Scientist: The target is a DUF2493 domain-containing protein: MHKVFISGSMRIKNINHDVLRRIDNIIDSEFQVLVGDADGVDASIQSYLVTKGAKSVLVYCTGSQPRNNVGGWDTNNVQTNHSPGTRAYFTAKDLVMADDCDYGLMIWDAKSTGTLSNAIELLKRKKSSLVFVNKEKLFIKVKTVIDLESLVSYMSESALSKADKKIGLHLSIEKFKNEQSSLF

The starting nanobody, numbered sequentially like the target, is: QVQLQESGGGLVMTGGSLRLSCAVSGRKLRRLFMAWFRQAPGKEREFVSGMFWTLATTYSADSVKDRFTISRDKTKNTVYLQMNSLKPEDTAVYYCAAFILPQRVNGGTYISDIYWGQGTQVTVSS

Folding the sequences together gives this model.
Amino acid sequence: MHKVFISGSMRIKNINHDVLRRIDNIIDSEFQVLVGDADGVDASIQSYLVTKGAKSVLVYCTGSQPRNNVGGWDTNNVQTNHSPGTRAYFTAKDLVMADDCDYGLMIWDAKSTGTLSNAIELLKRKKSSLVFVNKEKLFIKVKTVIDLESLVSYMSESALSKADKKIGLHLSIEKFKNEQSSLF
Amino acid sequence: QVQLQESGGGLVMTGGSLRLSCAVSGRKLRRLFMAWFRQAPGKEREFVSGMFWTLATTYSADSVKDRFTISRDKTKNTVYLQMNSLKPEDTAVYYCAAFILPQRVNGGTYISDIYWGQGTQVTVSS
């Protein structure tokens, strides 16, 4: 059974119908959906899954109780040594989701470093993700470092600078390029 | 919608240097992969060096990566190729290319395109 890690930027309030159609195909194919417990897009994804009667859903949370489990699905309660309230505490579940999934579906505002980090973590694990750039209404498949470079070209210079400071984006890209032969 | 104008070619002795320029007009330079290609007589066009405009990450063919450097000037909307330690086998017409990253237009159609300059001749003599 294929497992799809679905996540998105917290500022996105309404999920585009093109993304919902992709989620419908996932449900119809009886793939398992791996989803986080956060407010915002995670909660919106969960609510949509309820309206579609989806059964094969696993909700990931850090600690013993999910913040949101709208459909009452099974949970993966991720353990961590990080202090509650820290960024590392909240991201621990995302790393486990990246380990567990076969593919990613990301809904991205071209700014969020959390959503971008999820695509990068899948790339590290040689897993593909499909990233919906919300403002552009475009899906970008990310399978190689060149795909990642193409994706981040949709960011403003300000957003790119912030991503470098927060998650070391240029350093991550250089690491990938050193692992691959010249593609041109 | 994109116009590319190369300049800076010419005749140079083996071991010499040249700097090629590619001025870009007609489009904002944020969703582009800019590249240099070359074509020697009787040969197919081959990739030389390229860069993602926004991220400024670069790629170069193995045959030139220690001698050629691609760069950009954001204020002039120009891409450069600095060619050092030139060899007779570098003799070719050099073309600037702009690879337009996918974007959606009215009606839901994607565009993704490649624009080419006219080329500039580089001749490296013994």
């Amino acid at each position: 059974m294929h497992k799809v890690f679905i996540s998105g930027s917290m500022r996105i309030k309404n999920i585009n119908h093109d993304v919902l159609r992709r989620i419908d195909n996932i449900i119809d194919s009886e793939f398992q959906v791996l989803v986080g417990d956060a407010d915002g897009v995670d909660a919106s994804i969960q609510s949509y899954l309820v309206t579609k009667g989806a059964k094969s859903v696993l909700v990931y949370c850090t600690g013993s109780q999910p913040r949101n489990n709208v459909g009452g699905w099974d949970t993966n309660n991720v353990q961590t040594n990080h202090s509650p309230g820290t960024r590392a505490y909240f991201t621990a579940k995302d790393l486990v989701m990246a380990d567990d999934c076969d593919y990613g579906l990301m809904i991205w505002d071209a700014k969020s470093t959390g959503t971008l980090s999820n695509a990068i973590e899948l790339l590290k694990r040689k897993k593909s993700s499909l990233v919906f750039v919300n403002k552009e209404k475009l899906f970008i498949k990310v399978k190689t470092v060149i795909d990642l470079e193409s994706l981040v070209s949709y960011m403003s210079e300000s957003a790119l600078s912030k991503a470098d400071k927060k998650i070391g984006l240029h350093l991550s890209i250089e690491k990938f390029k050193n692992e691959q032969s010249s593609l041109f | 919608q994109v116009q590319l104008q190369e300049s800076g070619g010419g005749l140079v002795m083996t071991g010499g240097s040249l700097r090629l320029s590619c001025a870009v007009s007609g489009r904002k330079l944020r969703r582009l992969f800019m590249a240099w290609f070359r074509q020697a007589p009787g040969k197919e066009r081959e990739f030389v060096s390229g860069m993602f405009w926004t991220l400024a990450t670069t790629y170069s063919a193995d045959s030139v990566k220690d001698r050629f450097t691609i760069s950009r000037d954001k204020t002039k909307n120009t891409v450069y190729l600095q060619m050092n330690s030139l060899k007779p086998e570098d003799t070719a017409v050099y073309y600037c290319a702009a690879f337009i990253l996918p974007q959606r237009v009215n009606g839901g159609t994607y565009i993704s395109d490649i624009y080419w300059g006219q080329g500039t001749q580089v001749t490296v003599s013994s």

How does it sit?

Colleague: Its CDR2 loop rests against target helices around Glu149 and His170, while CDR1 and CDR3 reach the target's Tyr154 and residues 136–138. All structures and outcomes here are computed, not measured.

Scientist: Take leucine in place of Arg31 and tyrosines in place of Leu55, Pro102 and Arg104. These touch target Glu136, Val152, Tyr154 and Leu138, respectively.

Colleague: The variant is predicted to bind far more weakly, with no reliable pose. Losing Arg31's salt bridge or crowding position 55 might contribute.

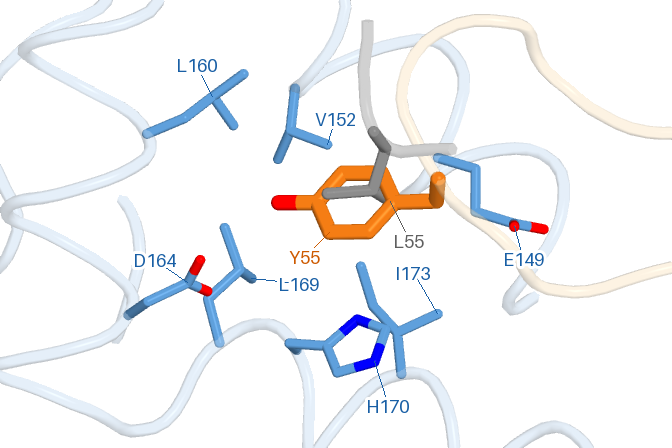
Tyrosine (orange) in place of Leu55 (gray), near target Val152, Leu160 and His170 (blue). Only one of the repeated predictions is pictured each time, with dashes for its possible hydrogen bonds; some don't hold up in repeat predictions, and the text doesn't count them.

Scientist: What about threonine in place of Arg30, which only grazes target Tyr154?

Colleague: That outperforms in silico and is carried forward. Thr30 finds no steady partner, and binder Phe33 leaves target Phe184, so contacts don't explain the gain.

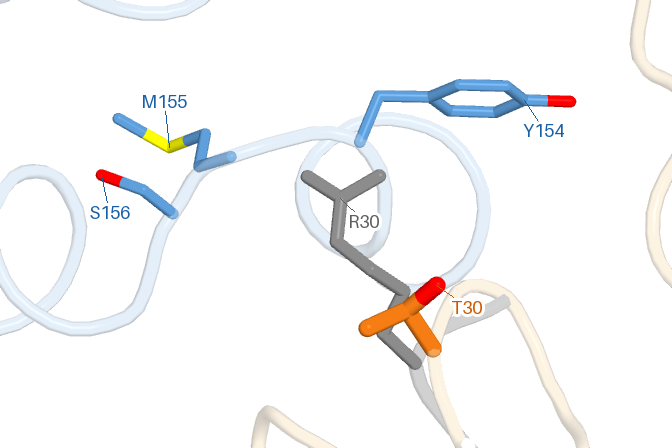
Threonine in place of Arg30, near target Tyr154, Met155 and Ser156.

Scientist: Alanine in place of Leu101, which brushes target Ser150, Ser153 and Tyr154?

Colleague: The calculation disfavors it. Ala101 packs against Ser150, but the nanobody shifts and its Pro102 and Tyr110 lose hydrogen bonds, possibly explaining the decline.

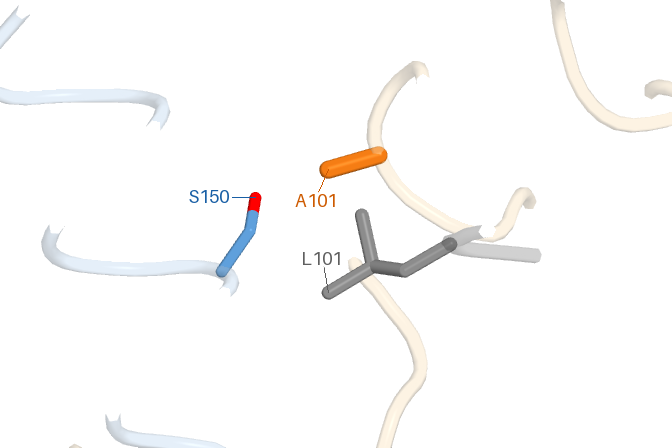
Alanine in place of Leu101 near target Ser150, with the old binder overlaid on the new pose.

Scientist: Tyrosine in place of Thr109, which has no steady contact?

Colleague: It underperforms the best design so far in silico. Tyr109 finds no partner either, and the likely cost is neighboring Tyr110's lost hydrogen bond to target Lys137.

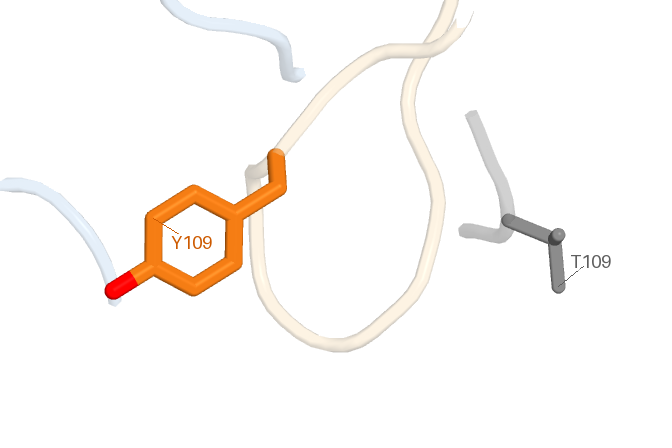
Tyrosine in place of Thr109, with the old binder overlaid on the new pose and no target residue nearby.

Scientist: Consider glutamine in place of Thr54, phenylalanine in place of Tyr59 and leucine in place of Arg104. Thr54 skims target Leu160; the others hydrogen-bond to target Glu149 and Glu136, respectively.

Colleague: This is expected to reduce affinity sharply, and no dependable pose emerges. Both hydrogen-bonding groups disappear, though no substitution can be singled out.

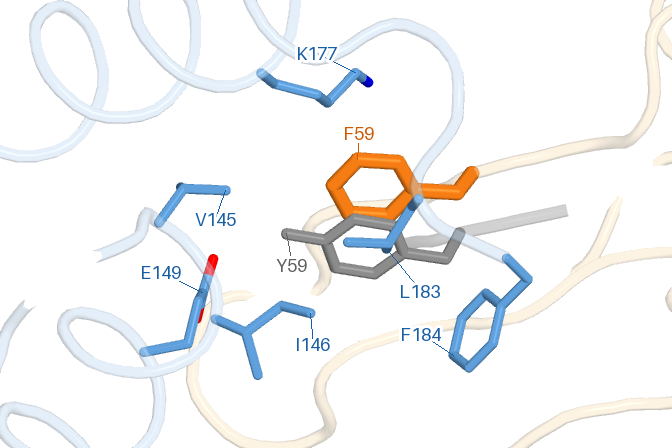
Phenylalanine in place of Tyr59, near target Glu149, Lys177 and Phe184.

Scientist: Threonine in place of Leu55, valine in place of Pro102 and glutamate in place of Tyr110? Leu55 lies against target Val152, Leu160 and Ile173; the others share target Leu138.

Colleague: Weaker binding is predicted. Thr55 hydrogen-bonds to target Glu149, but the pose shifts, binder Tyr59 leaves that glutamate, and both CDR3 positions disengage. Those losses probably outweigh the new bond.

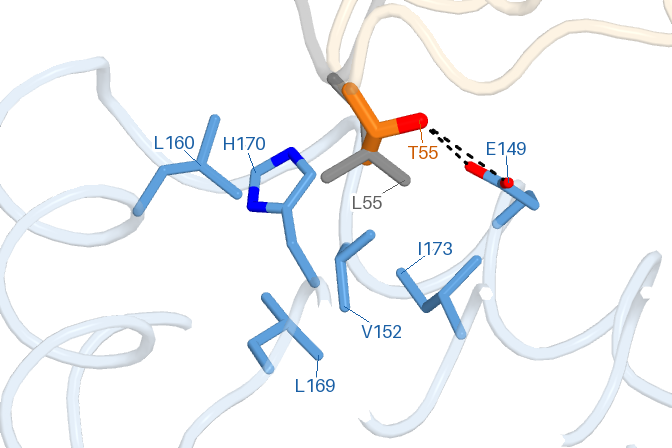
Threonine in place of Leu55, near target Glu149 and His170.

Scientist: Lysine in place of Leu101, again beside target Ser150, Ser153 and Tyr154?

Colleague: It is predicted to destabilize the complex. Lys101 makes no steady contact, and the nanobody shifts, losing the same hydrogen bonds as with alanine. Leucine may support CDR3 in this pose.

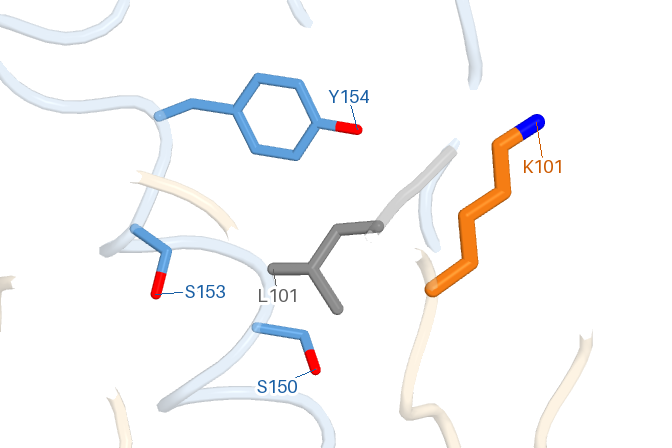
Lysine in place of Leu101, near target Ser150, Ser153 and Tyr154.

Scientist: Now arginine in place of Phe52, valine in place of Pro102, aspartate in place of Arg104 and methionine in place of Tyr110. Phe52 contacts target Glu149 and Ser150; the rest touch target residues 136–138.

Colleague: Predicted binding is about unchanged, so the best design so far stays. In a shifted pose, Arg52 forms a salt bridge with Glu149 and hydrogen bonds to target Ile146 and Ser150, perhaps offsetting the lost contacts at all three CDR3 positions.

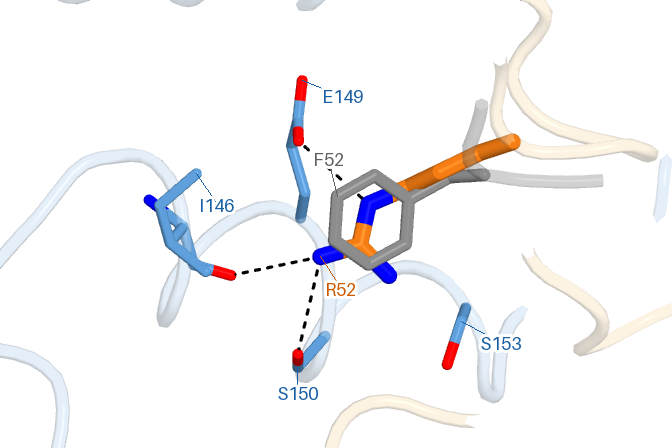
Arginine in place of Phe52, near target Ile146, Glu149 and Ser150.

Scientist: Threonine in place of Leu55, lysine in place of Pro102 and leucine in place of Gly108? Leu55 has its hydrophobic patch, Pro102 touches target Leu138 and Tyr154, and Gly108 has no steady partner.

Colleague: The calculation favors this combination, and all three are kept. The nanobody shifts: Thr55 hydrogen-bonds to target Glu149, Leu108 meets target Lys141, and Lys102 stays free. Thr55 also appeared in a disfavored variant, so its companions probably matter.

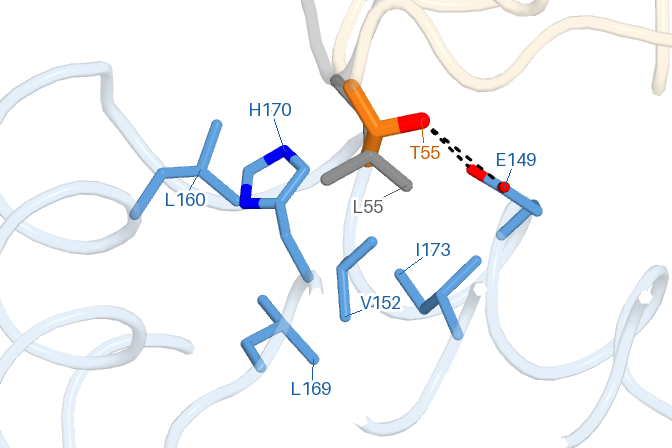
Threonine in place of Leu55, beside target Glu149, His170 and Ile173.

Scientist: Alanines in place of Thr54 and Leu101, leucine in place of Arg104 and tyrosine in place of Thr109? Thr54 contacts target Ser153, Leu101 is now free, and the others graze target Phe139 and Asp147, respectively.

Colleague: Together they are expected to enhance affinity, and become part of the best design so far. Ala54 rests on target Leu160, while Tyr109 lies against target Ile146 and Ser150 and hydrogen-bonds to Asp147. Ala101 and Leu104 stay free; binder Thr30 gains hydrogen bonds to the target backbone. Ala101 and Tyr109 each underperformed alone, so the altered pose may be what accommodates them.

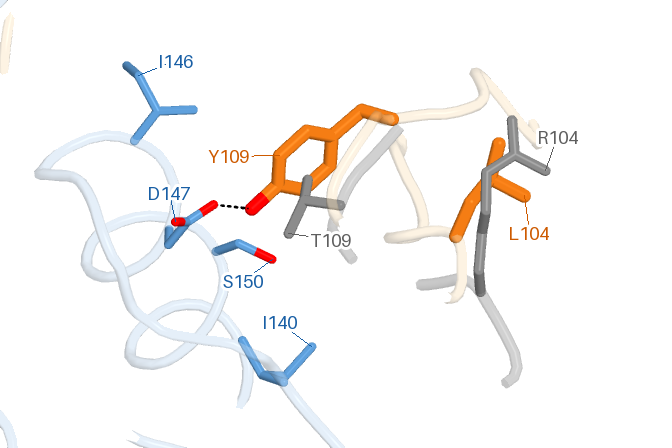
Tyrosine in place of Thr109 and leucine in place of Arg104, with target Ile140, Ile146 and Asp147.

Scientist: Isoleucine in place of Phe33, asparagine in place of Trp53 and glutamate in place of Gln103? Phe33 is free; the others hydrogen-bond to target Glu157 and Asp147, respectively.

Colleague: The variant underperforms badly in silico, leaving the pose uncertain. Glutamate lacks glutamine's hydrogen-bond donor and might repel Asp147, although the other substitutions could contribute.

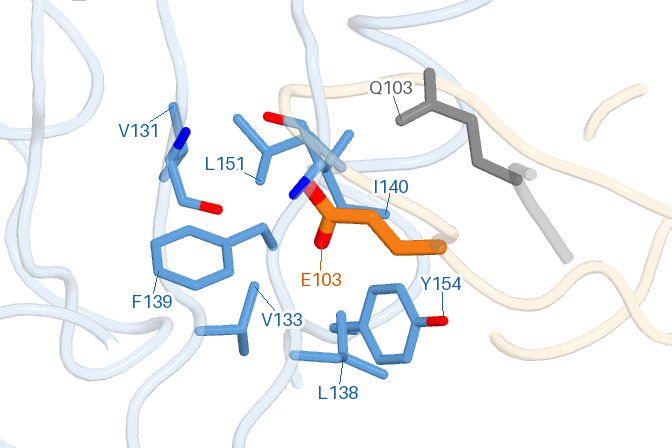
Glutamate in place of Gln103, overlaid on the earlier pose near target Leu138, Phe139 and Ile140.

Scientist: Leucine in place of Arg31, tyrosine in place of the free Phe33 and valine in place of Thr55? Arg31 hydrogen-bonds to target Ser153 and Tyr154, and Thr55 to target Glu149.

Colleague: A large loss of affinity is predicted, without a trustworthy pose. Leucine and valine side chains cannot make those bonds, a plausible cause.

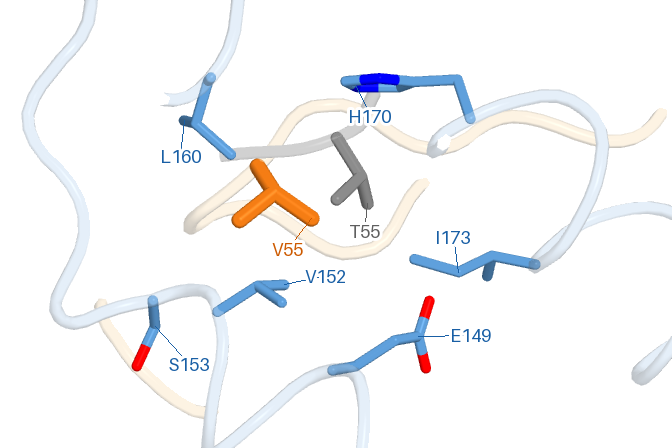
Valine in place of Thr55, near target Glu149, His170 and Ile173.

Scientist: Glutamate in place of Thr30, valine in place of Thr58 and leucine in place of Tyr59? Thr30 sits against target Glu157, and the others against target Lys177.

Colleague: The calculation strongly disfavors them and settles on no clear pose. Glu30 could repel Glu157, and leucine may not replace the ring's packing against Lys177 and target Phe184.

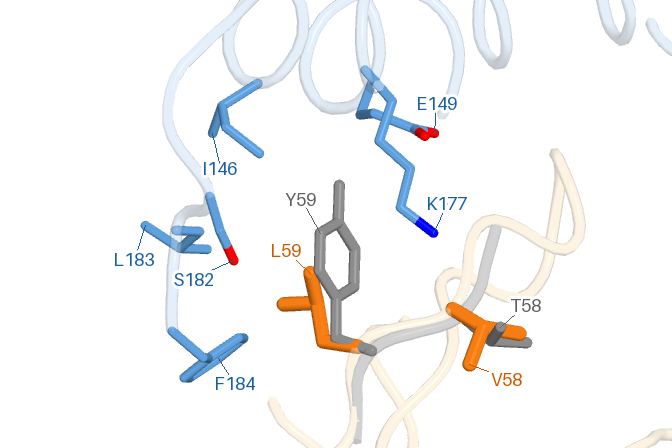
Leucine in place of Tyr59 and valine in place of Thr58, overlaid on the earlier pose near target Lys177 and Phe184.

Scientist: Arginine in place of Thr30, valine in place of Thr55, threonine in place of Tyr109 and glutamate in place of the free Tyr110? The first three hydrogen-bond to target Ser153, Glu149 and Asp147, respectively.

Colleague: These are predicted to destabilize the complex greatly, and the pose is unresolved. Disturbing three polar anchors together is probably too much.

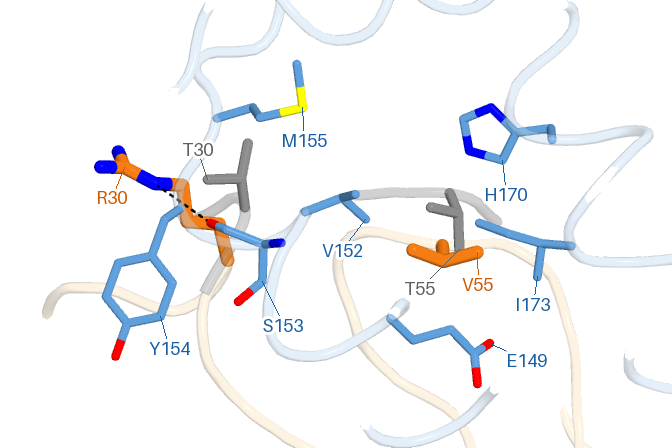
Arginine in place of Thr30 and valine in place of Thr55, near target Glu149, Ser153 and Met155.

Scientist: Histidine in place of Lys28, asparagine in place of Thr30 and threonine in place of Arg31? Lys28 skims target Glu136; the others hydrogen-bond along target residues 153–155.

Colleague: Much weaker binding is predicted. The nanobody shifts, His28 is free, and Asn30 and Thr31 only brush the target, while binder Trp53 loses its bond to target Glu157. Polarity alone seems insufficient; shape and reach probably count.

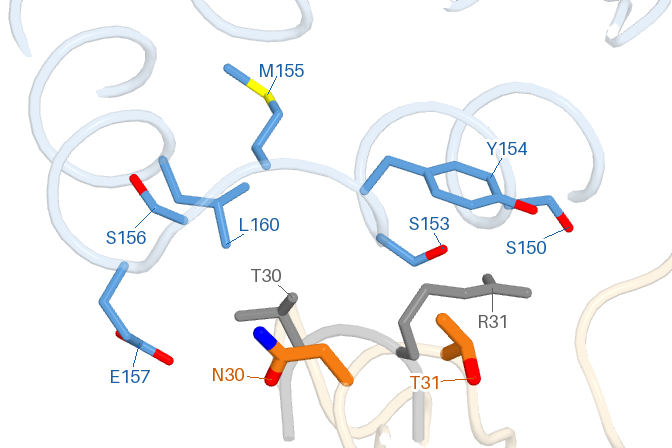
Asparagine in place of Thr30 and threonine in place of Arg31, near target Ser153, Tyr154 and Met155.

Scientist: Which design is best overall?

Colleague: The one combining Thr30, Ala54, Thr55, Ala101, Lys102, Leu104, Leu108 and Tyr109. It far outperforms the start in silico, with a confidently modelled interface: QVQLQESGGGLVMTGGSLRLSCAVSGRKLTRLFMAWFRQAPGKEREFVSGMFWATATTYSADSVKDRFTISRDKTKNTVYLQMNSLKPEDTAVYYCAAFIAKQLVNGLYYISDIYWGQGTQVTVSS

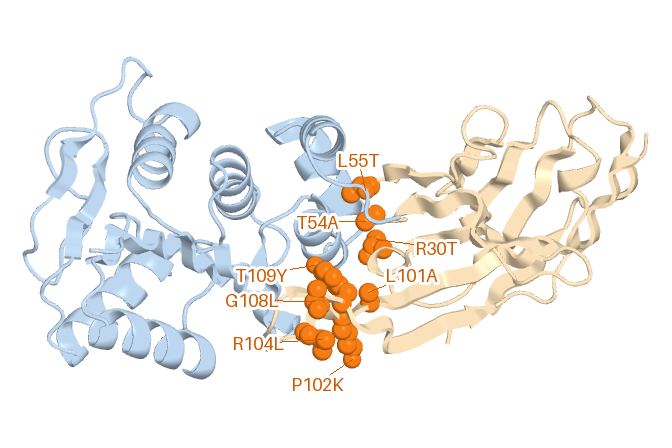
The final complex, target pale blue and binder pale orange, with substituted side chains as orange spheres.

Scientist: What does this target want from a binder?

Colleague: The predictions favor hydrogen-bond donors facing its acidic residues: binder Thr55 and Thr57 for Glu149, Gln103 and Tyr109 for Asp147, and Trp53 for Glu157. They also favor a compact threonine at 30 and a long arginine at 31 along target residues 153–155. Packing comes from binder Phe52 and Tyr109 on target Ile146, Tyr59 on target Lys177 and Phe184, and small Ala54 on target Leu160.

They disfavor variants that strip those donors or put acids beside the target's carboxylates, though that evidence comes from combined substitutions. Avoid assuming a substitution behaves alike in every pose.